The starting design was a 123-residue nanobody (VHH) directed against a bacterial HicA family toxin of a type II toxin-antitoxin system. It had no well-defined position on the toxin, so none of its contacts could be assigned with confidence. All structures and effects described here were computed, and none was measured.

Target sequence: MPKAVEMWLWLEFLKAQGLVYIRTHASHDIYDRPDNSLLRNITVRPNKDDEVPMTHMKTSLQTLGLQMKDFTEWQKQRGKGNKKKKVVQPEKKATDSE

Starting nanobody: QVQLVESGGGLVQAGGSLRLSCAASESISSFDVMGWFRQAPGPEREFVATISMSTGRTYYRNSVKGRFTISRDNAKNTVYLQMNNMKPEDTAVYYCAARGEDTRNGDYDTVYWGQGTQVTVSS

Predicted complex (target, then binder):
């Protein structure tokens, strides 16, 4: 599906994967697991209405060990509305405090 | 300049085991994260496993959990990937990767990559 993904929806997905805000640098918010264990931090632009570039989404998904289908399936379950359940399987979590 | 050298790749039958090694030219305790990625036919490398150098916590791609184990030996500056019960879909070039030390003021940690080692699983 070629529909553009806005930064706010992408951020919601990242949080569903157990990522947390770490810091802001050079006008970007930096996200990682609480133990700073991703191979690469994931950056989020401050304007939540901006589109997320497809290459950024793919690179970030690779870092998370996920594929685009994991995002689209999560989005479908998010859209059902009545008994929301996260469908995307996060990496092994150390803590579940979110 | 950091260098990562993979070894231990080769041909293995389905159900077999293989152990990959990644020797670093600098102390691995100075990295934040080390791990393994792989590239099968196709344009993109996929995550296999990482280890947090500060906590020792490990993370795995779902399809390899219970079969693969990442570990480290700080004295030898080496990270390992023990791959058991291998399947044809594990066939790929395996790359070692390391994220450089987080400076806390940057959002661009350097990621170092090895040259890759071929792993082929025959059915």
């Amino acid at each position: 599906m070629p529909k553009a993904v806005e930064m706010w929806l992408w951020l919601e997905f990242l949080k569903a994967q157990g990522l947390v805000y770490i810091r802001t640098h050079a006008s970007h918010d930096i996200y990682d697991r609480p133990d700073n264990s991703l191979l690469r931090n994931i950056t989020v632009r401050p304007n939540k209405d901006d589109e997320v570039p497809m290459t950024h989404m793919k690179t970030s998904l690779q870092t998370l060990g996920l594929q685009m289908k994991d995002f689209t399936e999560w989005q479908k379950q998010r859209g059902k509305g009545n008994k929301k359940k996260k469908v995307v399987q996060p990496e092994k979590k150390a803590t579940d405090s979110e | 300049q950091v260098q990562l050298v993979e070894s231990g790749g080769g041909l293995v039958q389905a159900g077999g085991s293989l152990r990959l090694s990644c020797a670093a030219s600098e102390s691995i305790s100075s990295f934040d994260v080390m791990g393994w990625f792989r590239q099968a036919p196709g344009p993109e490398r996929e995550f296999v496993a990482t280890i947090s150098m500060s906590t020792g916590r490990t993370y795995y791609r779902n399809s390899v959990k219970g079969r693969f184990t990442i570990s480290r030996d700080n004295a030898k500056n080496t990270v390992y990937l023990q791959m058991n019960n291998m399947k044809p879909e594990d066939t790929a070039v395996y790359y070692c990767a390391a994220r450089g030390e987080d400076t806390r003021n940057g959002d661009y940690d350097t990621v170092y990559w090895g040259q890759g080692t071929q792993v082929t699983v025959s059915s």

Residues are numbered sequentially along each chain, without an antibody numbering scheme. Mutations are always in the binder, and each candidate was compared with its parent, the best design up to that point.

## Candidate 1: R57→V/D102→Q

The first candidate removed a positive charge from CDR2 and a negative one from CDR3, neither with a known partner. Predicted affinity was essentially unchanged. The binder still had no reliable placement, and the starting design remained the parent.

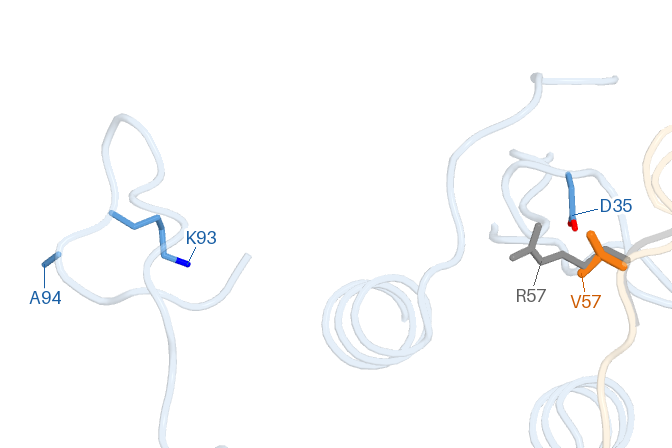
R57→V beside target D35, K93 and A94, with the old side chain in gray, the new one in orange and target residues in blue. Dashes in these pictures mark polar contacts in a single prediction; some don't hold up in repeat predictions, and the text doesn't count them.

## Candidate 2: R99→H/D102→N

Two charged CDR3 residues, both without assignable contacts, became largely neutral. The modelled interaction got weaker, and the pair was dropped. With neither design settled on the toxin, no structural cause could be given.

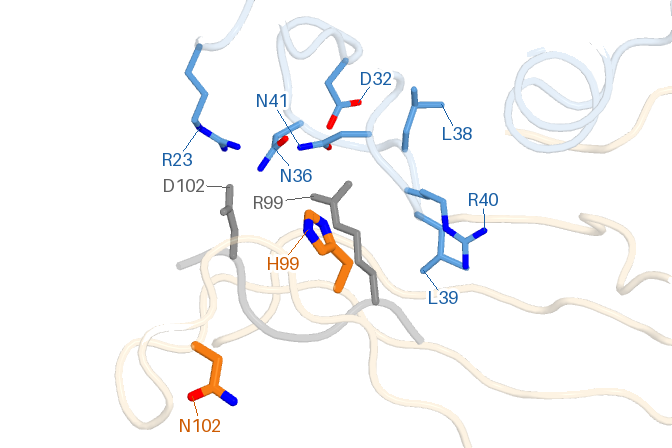
R99→H/D102→N with target R23, D32 and N36 and the L38 to N41 stretch.

## Candidate 3: Y59→K/D102→T

Lysine replaced a CDR2 tyrosine, and threonine the CDR3 aspartate, again with the original contacts unknown. This combination was computed to be unfavorable and was discarded. Its position stayed uncertain, leaving the loss unexplained.

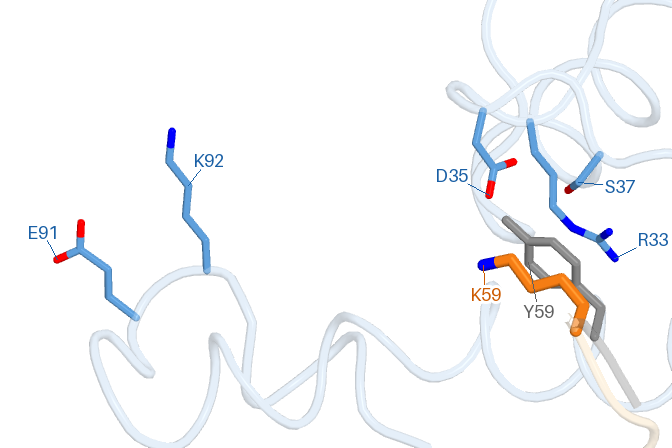
Y59→K near target R33, D35, S37, E91 and K92.

## Candidate 4: V33→L

A single mutation enlarged a hydrophobic CDR1 side chain whose partners were undefined. Predicted affinity was lower, so valine stayed. The extra bulk may have been unwelcome, but there was no dependable model in which to check.

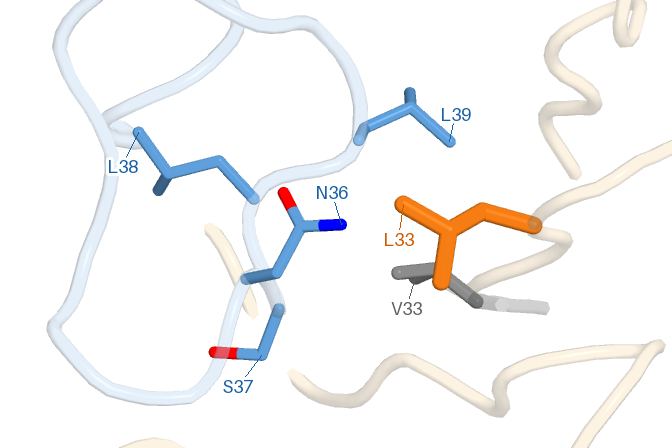
V33→L alongside target N36, S37, L38 and L39.

## Candidate 5: E101→R/Y108→L

In CDR3, one mutation reversed a charge and the other exchanged an aromatic ring for an aliphatic side chain. Neither original residue had an established contact. The candidate was expected to be a stronger binder and became the parent.

A defined binding mode now appeared, in which binder L108 lay against target I30, a natural hydrophobic pairing, while R101 made no consistent contact. The gain could not be credited to either mutation alone.

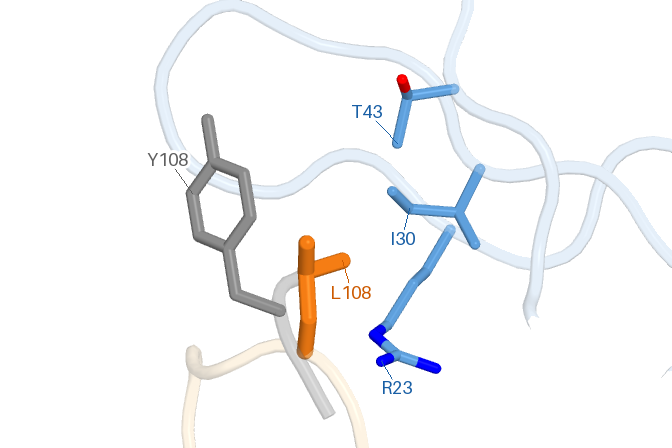
Y108→L with target R23, I30 and T43.

## Candidate 6: S52→D/D107→N

Binder S52, in CDR2, rested on target D35 and hydrogen-bonded to its backbone, while D107 in CDR3 only grazed target R23 and H25. Mutating both was predicted to be damaging, and the parent was retained.

The placement became uncertain again. An aspartate at 52 would plausibly repel target D35, although neutralizing D107 near an arginine may also have contributed.

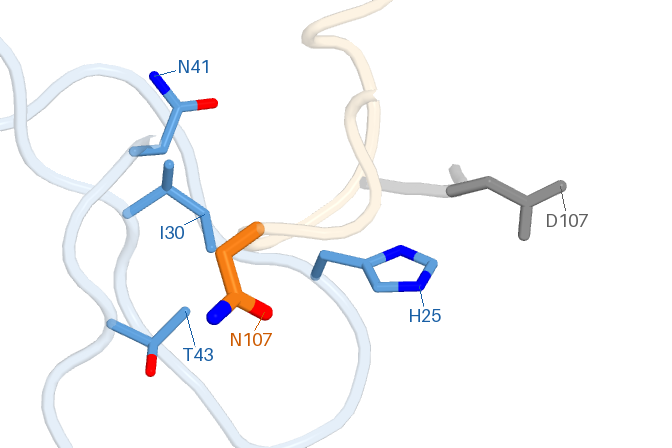
D107→N near target H25, I30, N41 and T43, with the variant superimposed on the parent's pose.

## Candidate 7: V33→A/V111→T

Both binder valines touched target L39, and the CDR1 valine, V33, also touched S37. With one shortened and the other, in CDR3, given a hydroxyl, predicted affinity was much higher. Both mutations were carried forward.

The binder shifted on the toxin. A33 kept only the S37 contact, and T111 hydrogen-bonded to the backbone of target L39, a bond that binder R99 gave up. Framework F47 gained a contact with L39 as W113 lost one, framework F37 met target R40, and binder T50 bonded to the backbone of target S37. Alanine probably made room while threonine supplied a polar anchor, but their shares were not separated.

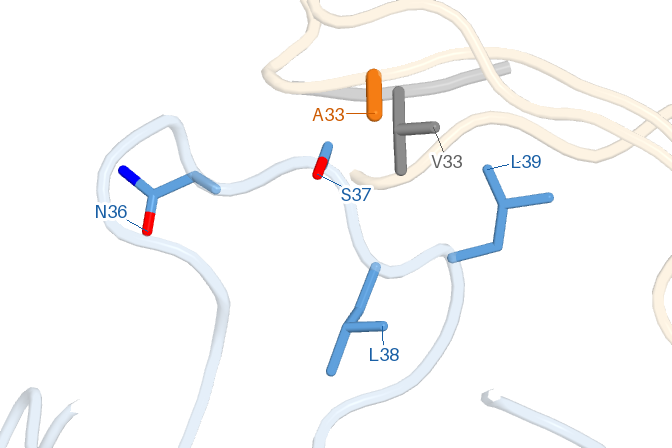
V33→A beside target N36, S37, L38 and L39.

## Candidate 8: T50→K

In CDR2, T50 sat against target S37 and L39 and hydrogen-bonded to the S37 backbone. Lysine here made the modelled interaction far weaker and was rejected.

No reliable binding mode remained. A long, charged side chain probably could neither fit this close-packed site nor reproduce the bond made by a short, hydroxyl-bearing one.

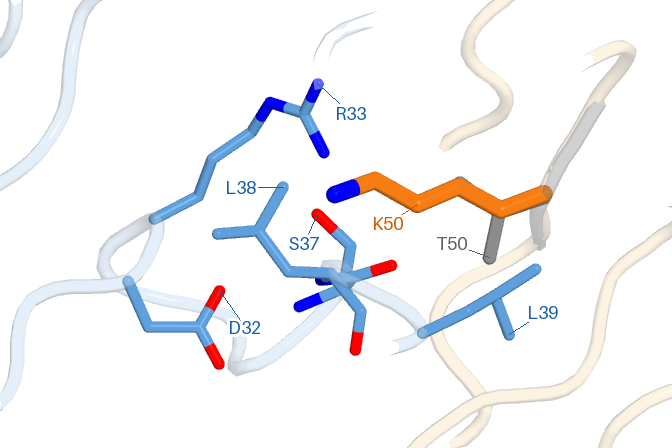
T50→K among target D32, R33, S37, L38 and L39, with the variant overlaid on the parent's pose.

## Candidate 9: L108→Y

Binder L108, which by now contacted target H25 and I30, was returned to the original tyrosine. The reversion was predicted to be advantageous and gave the new parent.

Y108 touched only H25, whose ring may suit an aromatic partner. Elsewhere, binder S52 gained contact with target S37, and binder R99 met target R40 but lost a hydrogen bond to N41. Binder R101 came close to the like-charged target R23, evidently without cancelling the gain. In hindsight, E101→R may have driven the improvement in candidate 5, although the surrounding sequence had since changed.

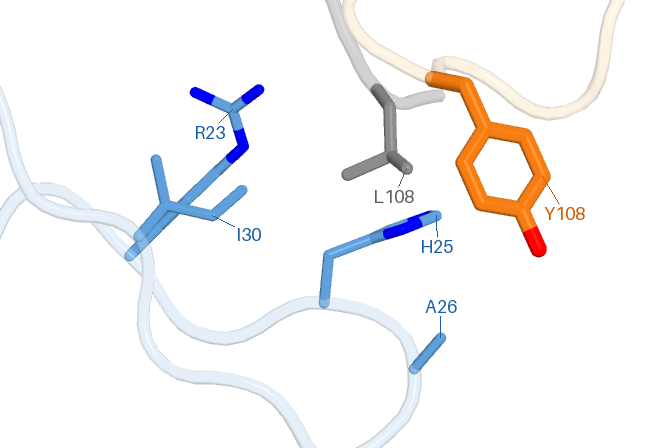
L108→Y with target R23, H25, A26 and I30.

## Candidate 10: D32→Y

The binder's D32, in CDR1, leaned on target N36. Tyrosine was predicted to be tolerated but brought no advantage and was not adopted. It made the same contact, suggesting that this position needed neither a negative charge nor a small side chain.

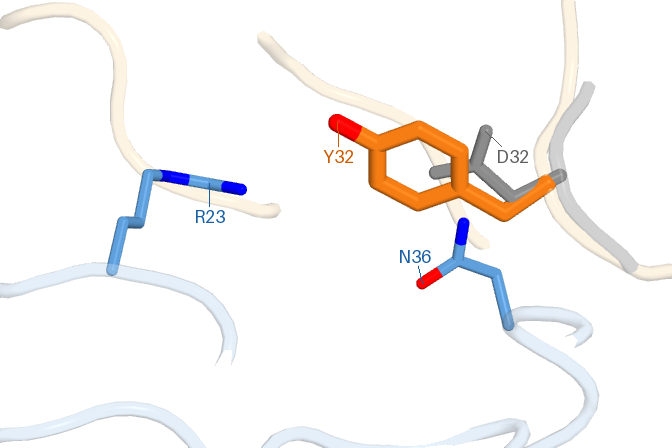
Binder D32→Y near target R23 and N36.

## Candidate 11: D32→I/T111→V

Isoleucine replaced the binder aspartate that touched target N36, and valine replaced the threonine bonded to the target L39 backbone. Predicted affinity was much lower, and the parent stood.

The binder no longer had a trustworthy position. Valine resembles threonine in shape but lacks its hydroxyl, making the lost hydrogen bond the likelier cause, particularly as position 32 had accepted tyrosine. A penalty from isoleucine could not be excluded.

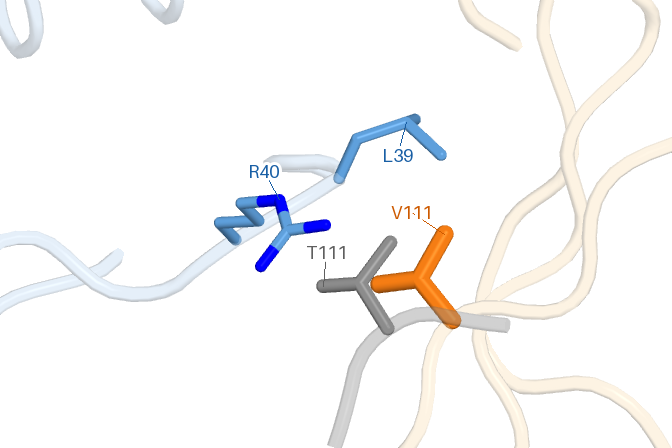
T111→V beside target L39 and R40.

## Candidate 12: T110→I

Binder T110, in CDR3, had no persistent contact with the toxin. Isoleucine was computed to be neutral and was not kept.

I110 likewise stayed clear of the target, which probably explained the indifference. Other contacts rearranged without net effect: binder F37 reached target T63, for example, and binder R99 traded its bond to the target N36 backbone for one to N41.

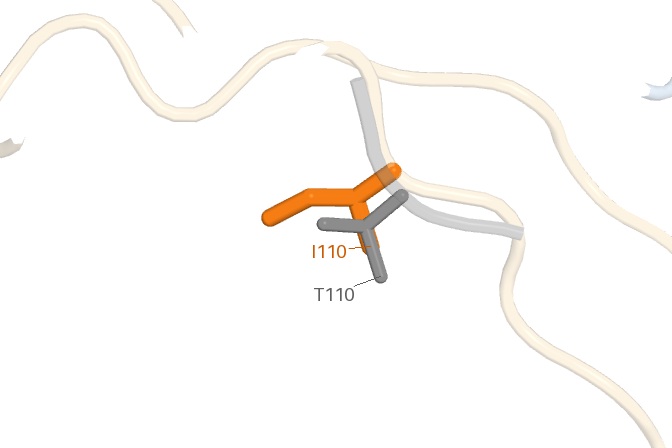
T110→I, with no target residue near enough to be drawn.

## Candidate 13: T50→L/T55→R

These CDR2 threonines both made hydrogen bonds, T50 to the backbone of target S37 and T55 to target D35. The double mutant was expected to be a much weaker binder and was set aside.

L50 still touched target S37 and L39 but lacked the bond, and R55 found no lasting partner despite the acidic D35. The binder moved, losing its F37 and F47 contacts with target R40 and L39. New interactions, including a salt bridge from binder D102 to target R23, did not compensate. Short hydroxyl side chains seemed better suited to this loop, though either mutation could have caused the loss.

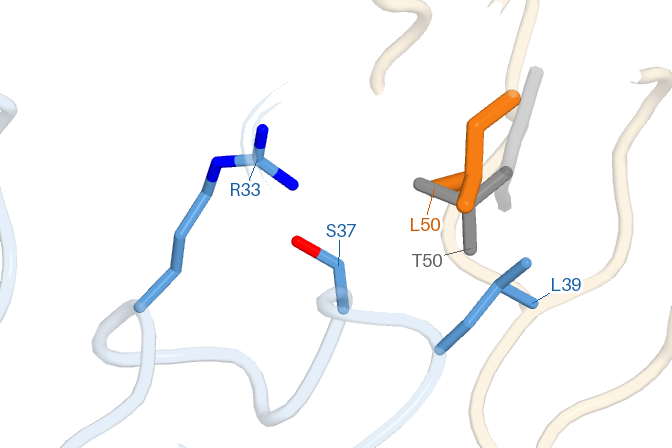
T50→L with target R33, S37 and L39.

## Candidate 14: T50→I/D109→Y

Isoleucine replaced T50, with its bond to the target S37 backbone. Tyrosine replaced CDR3 D109, which formed a salt bridge with target R23 and touched N41. Together they were computed to be highly unfavorable, and neither was retained.

I50 contacted only target L39. Y109 lay against target R40 and N41 and bonded to the N41 backbone, but could not form the salt bridge. The binder shifted, again losing the F37 and F47 contacts. Added packing apparently could not replace the polar anchors, whose separate importance remained unresolved.

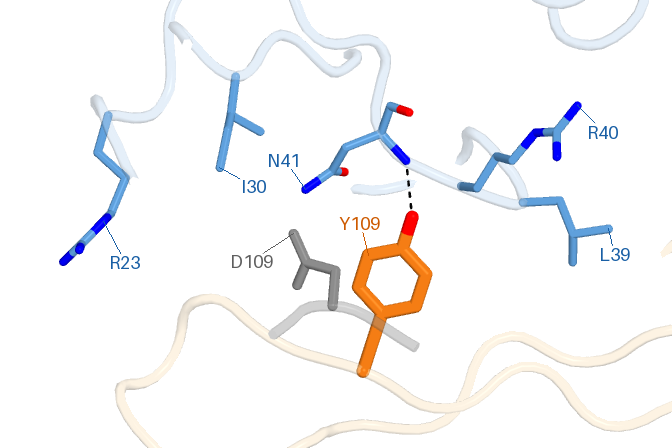
D109→Y amid target R23, I30, L39, R40 and N41.

## Candidate 15: T50→Y/Y59→H

An aromatic ring was placed at T50, next to target S37 and L39. Histidine replaced Y59, which lay across target R33, D35 and S37 and hydrogen-bonded to D35. The modelled interaction got much weaker, leaving the parent in place.

The candidate could not be positioned reliably. Crowding at 50 would fit the results for the other large residues there, but the shorter histidine might also have failed to reach D35.

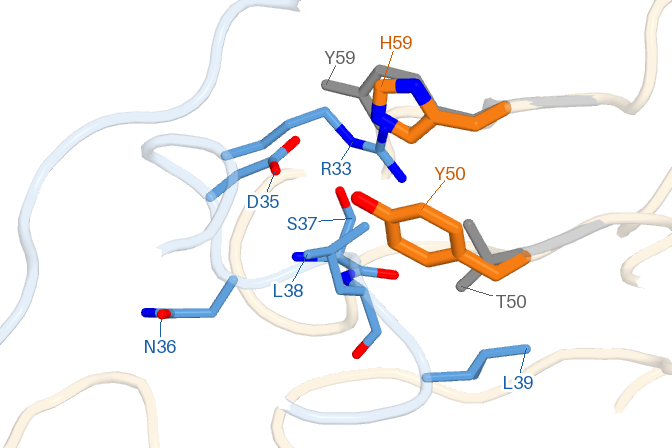
T50→Y/Y59→H with target R33 and the D35 to L39 stretch, with the variant superimposed on the parent's pose.

## Candidate 16: R99→K/Y108→L

Binder R99 formed a salt bridge with the target's D32, bonded to the backbones of N36 and L38, and touched L39 and R40. Binder Y108 rested on target H25. The two mutations left predicted affinity about the same and were not taken up.

K99 preserved all of the arginine's contacts and also packed against target L38, suggesting that either long, positive side chain could serve. L108 still touched H25. Since leucine had been less favorable than tyrosine in candidate 9, lysine may have offset a cost, but it was not tested alone.

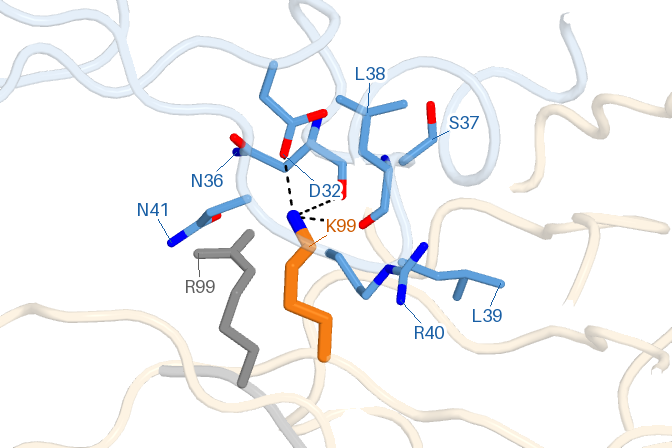
R99→K with target D32 and the N36 to N41 stretch.

## Candidate 17: D32→Y/M34→I

In CDR1, binder D32 touched target N36, while M34 only brushed target L39. The pair was predicted to be tolerated, with no gain to carry forward.

Both contacts persisted, consistent with peripheral roles. The backbone of binder D107 gained a hydrogen bond to target R23, while binder R101 and D109 stopped packing against R23 and N41, respectively.

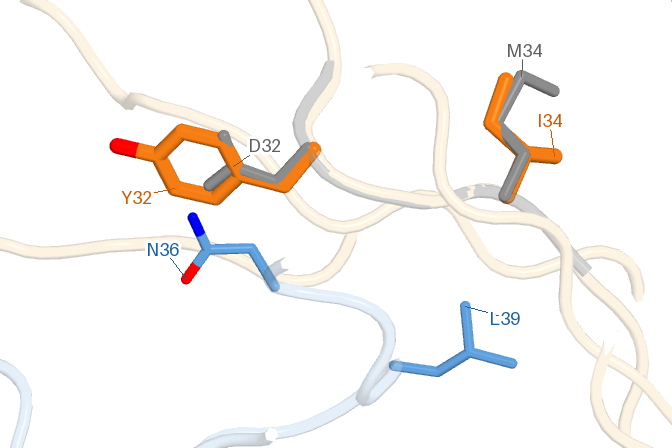
Binder D32→Y/M34→I near target N36 and L39.

## Candidate 18: M34→I

The methionine at the fringe of target L39 was mutated on its own. The modelled interaction was about as strong as before, and the parent was kept. I34 made equally slight contact, probably too little for its shape to matter, and small rearrangements elsewhere had no net effect.

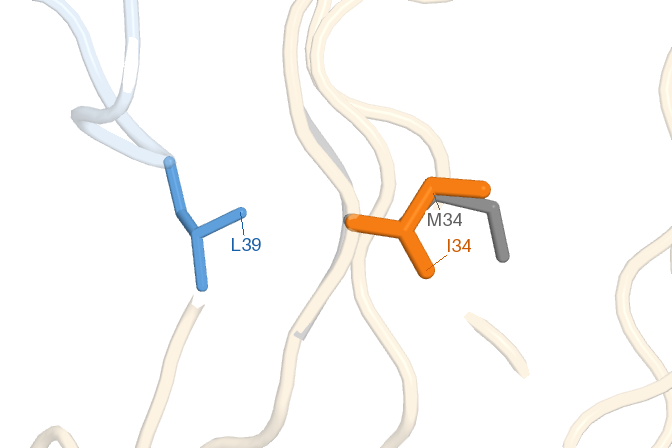
M34→I next to target L39.

## The best design and the target's preferences

Candidate 9 was the best design overall. It differed from the start by V33→A/E101→R/V111→T, had a confidently modelled interface, and was expected to be a much stronger binder.

Final nanobody: QVQLVESGGGLVQAGGSLRLSCAASESISSFDAMGWFRQAPGPEREFVATISMSTGRTYYRNSVKGRFTISRDNAKNTVYLQMNNMKPEDTAVYYCAARGRDTRNGDYDTTYWGQGTQVTVSS

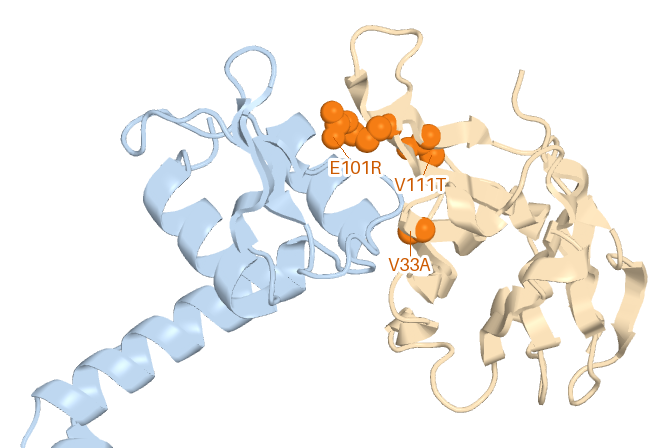
The final complex, with the target in pale blue, the binder in pale orange and the side chains that differ from the start as orange spheres.

The predictions favored a binder that hydrogen-bonded along the target's D35 to N41 loop, especially to its backbone. Short hydroxyl side chains suited this role: binder T50 at target S37, T111 at L39, and S52 and T55 at D35. Binder Y59 added a further bond to D35. Around these anchors, the small A33 sat against target S37, binder F37, F47 and A97 packed on target L39, and F37 and W113 met target R40.

The favored charges were arginine or lysine at binder 99, facing target D32, and aspartate at 109, facing target R23. Tyrosine at 108 was preferred over leucine beside target H25 in the one direct comparison. Arginine at 101 was retained, although its contacts did not explain a benefit. Binder positions 32, 34 and 110 accepted substitutions without predicted gain.

Above all, the predictions argued against a larger residue at binder position 50, where every candidate carrying one fared far worse. They also disfavored leucine at 33, tested only in the starting design. Less certainly, because the mutations came in pairs, they disfavored an acid at 52 and the loss of the polar interactions made by binder 55, 59, 109 and 111.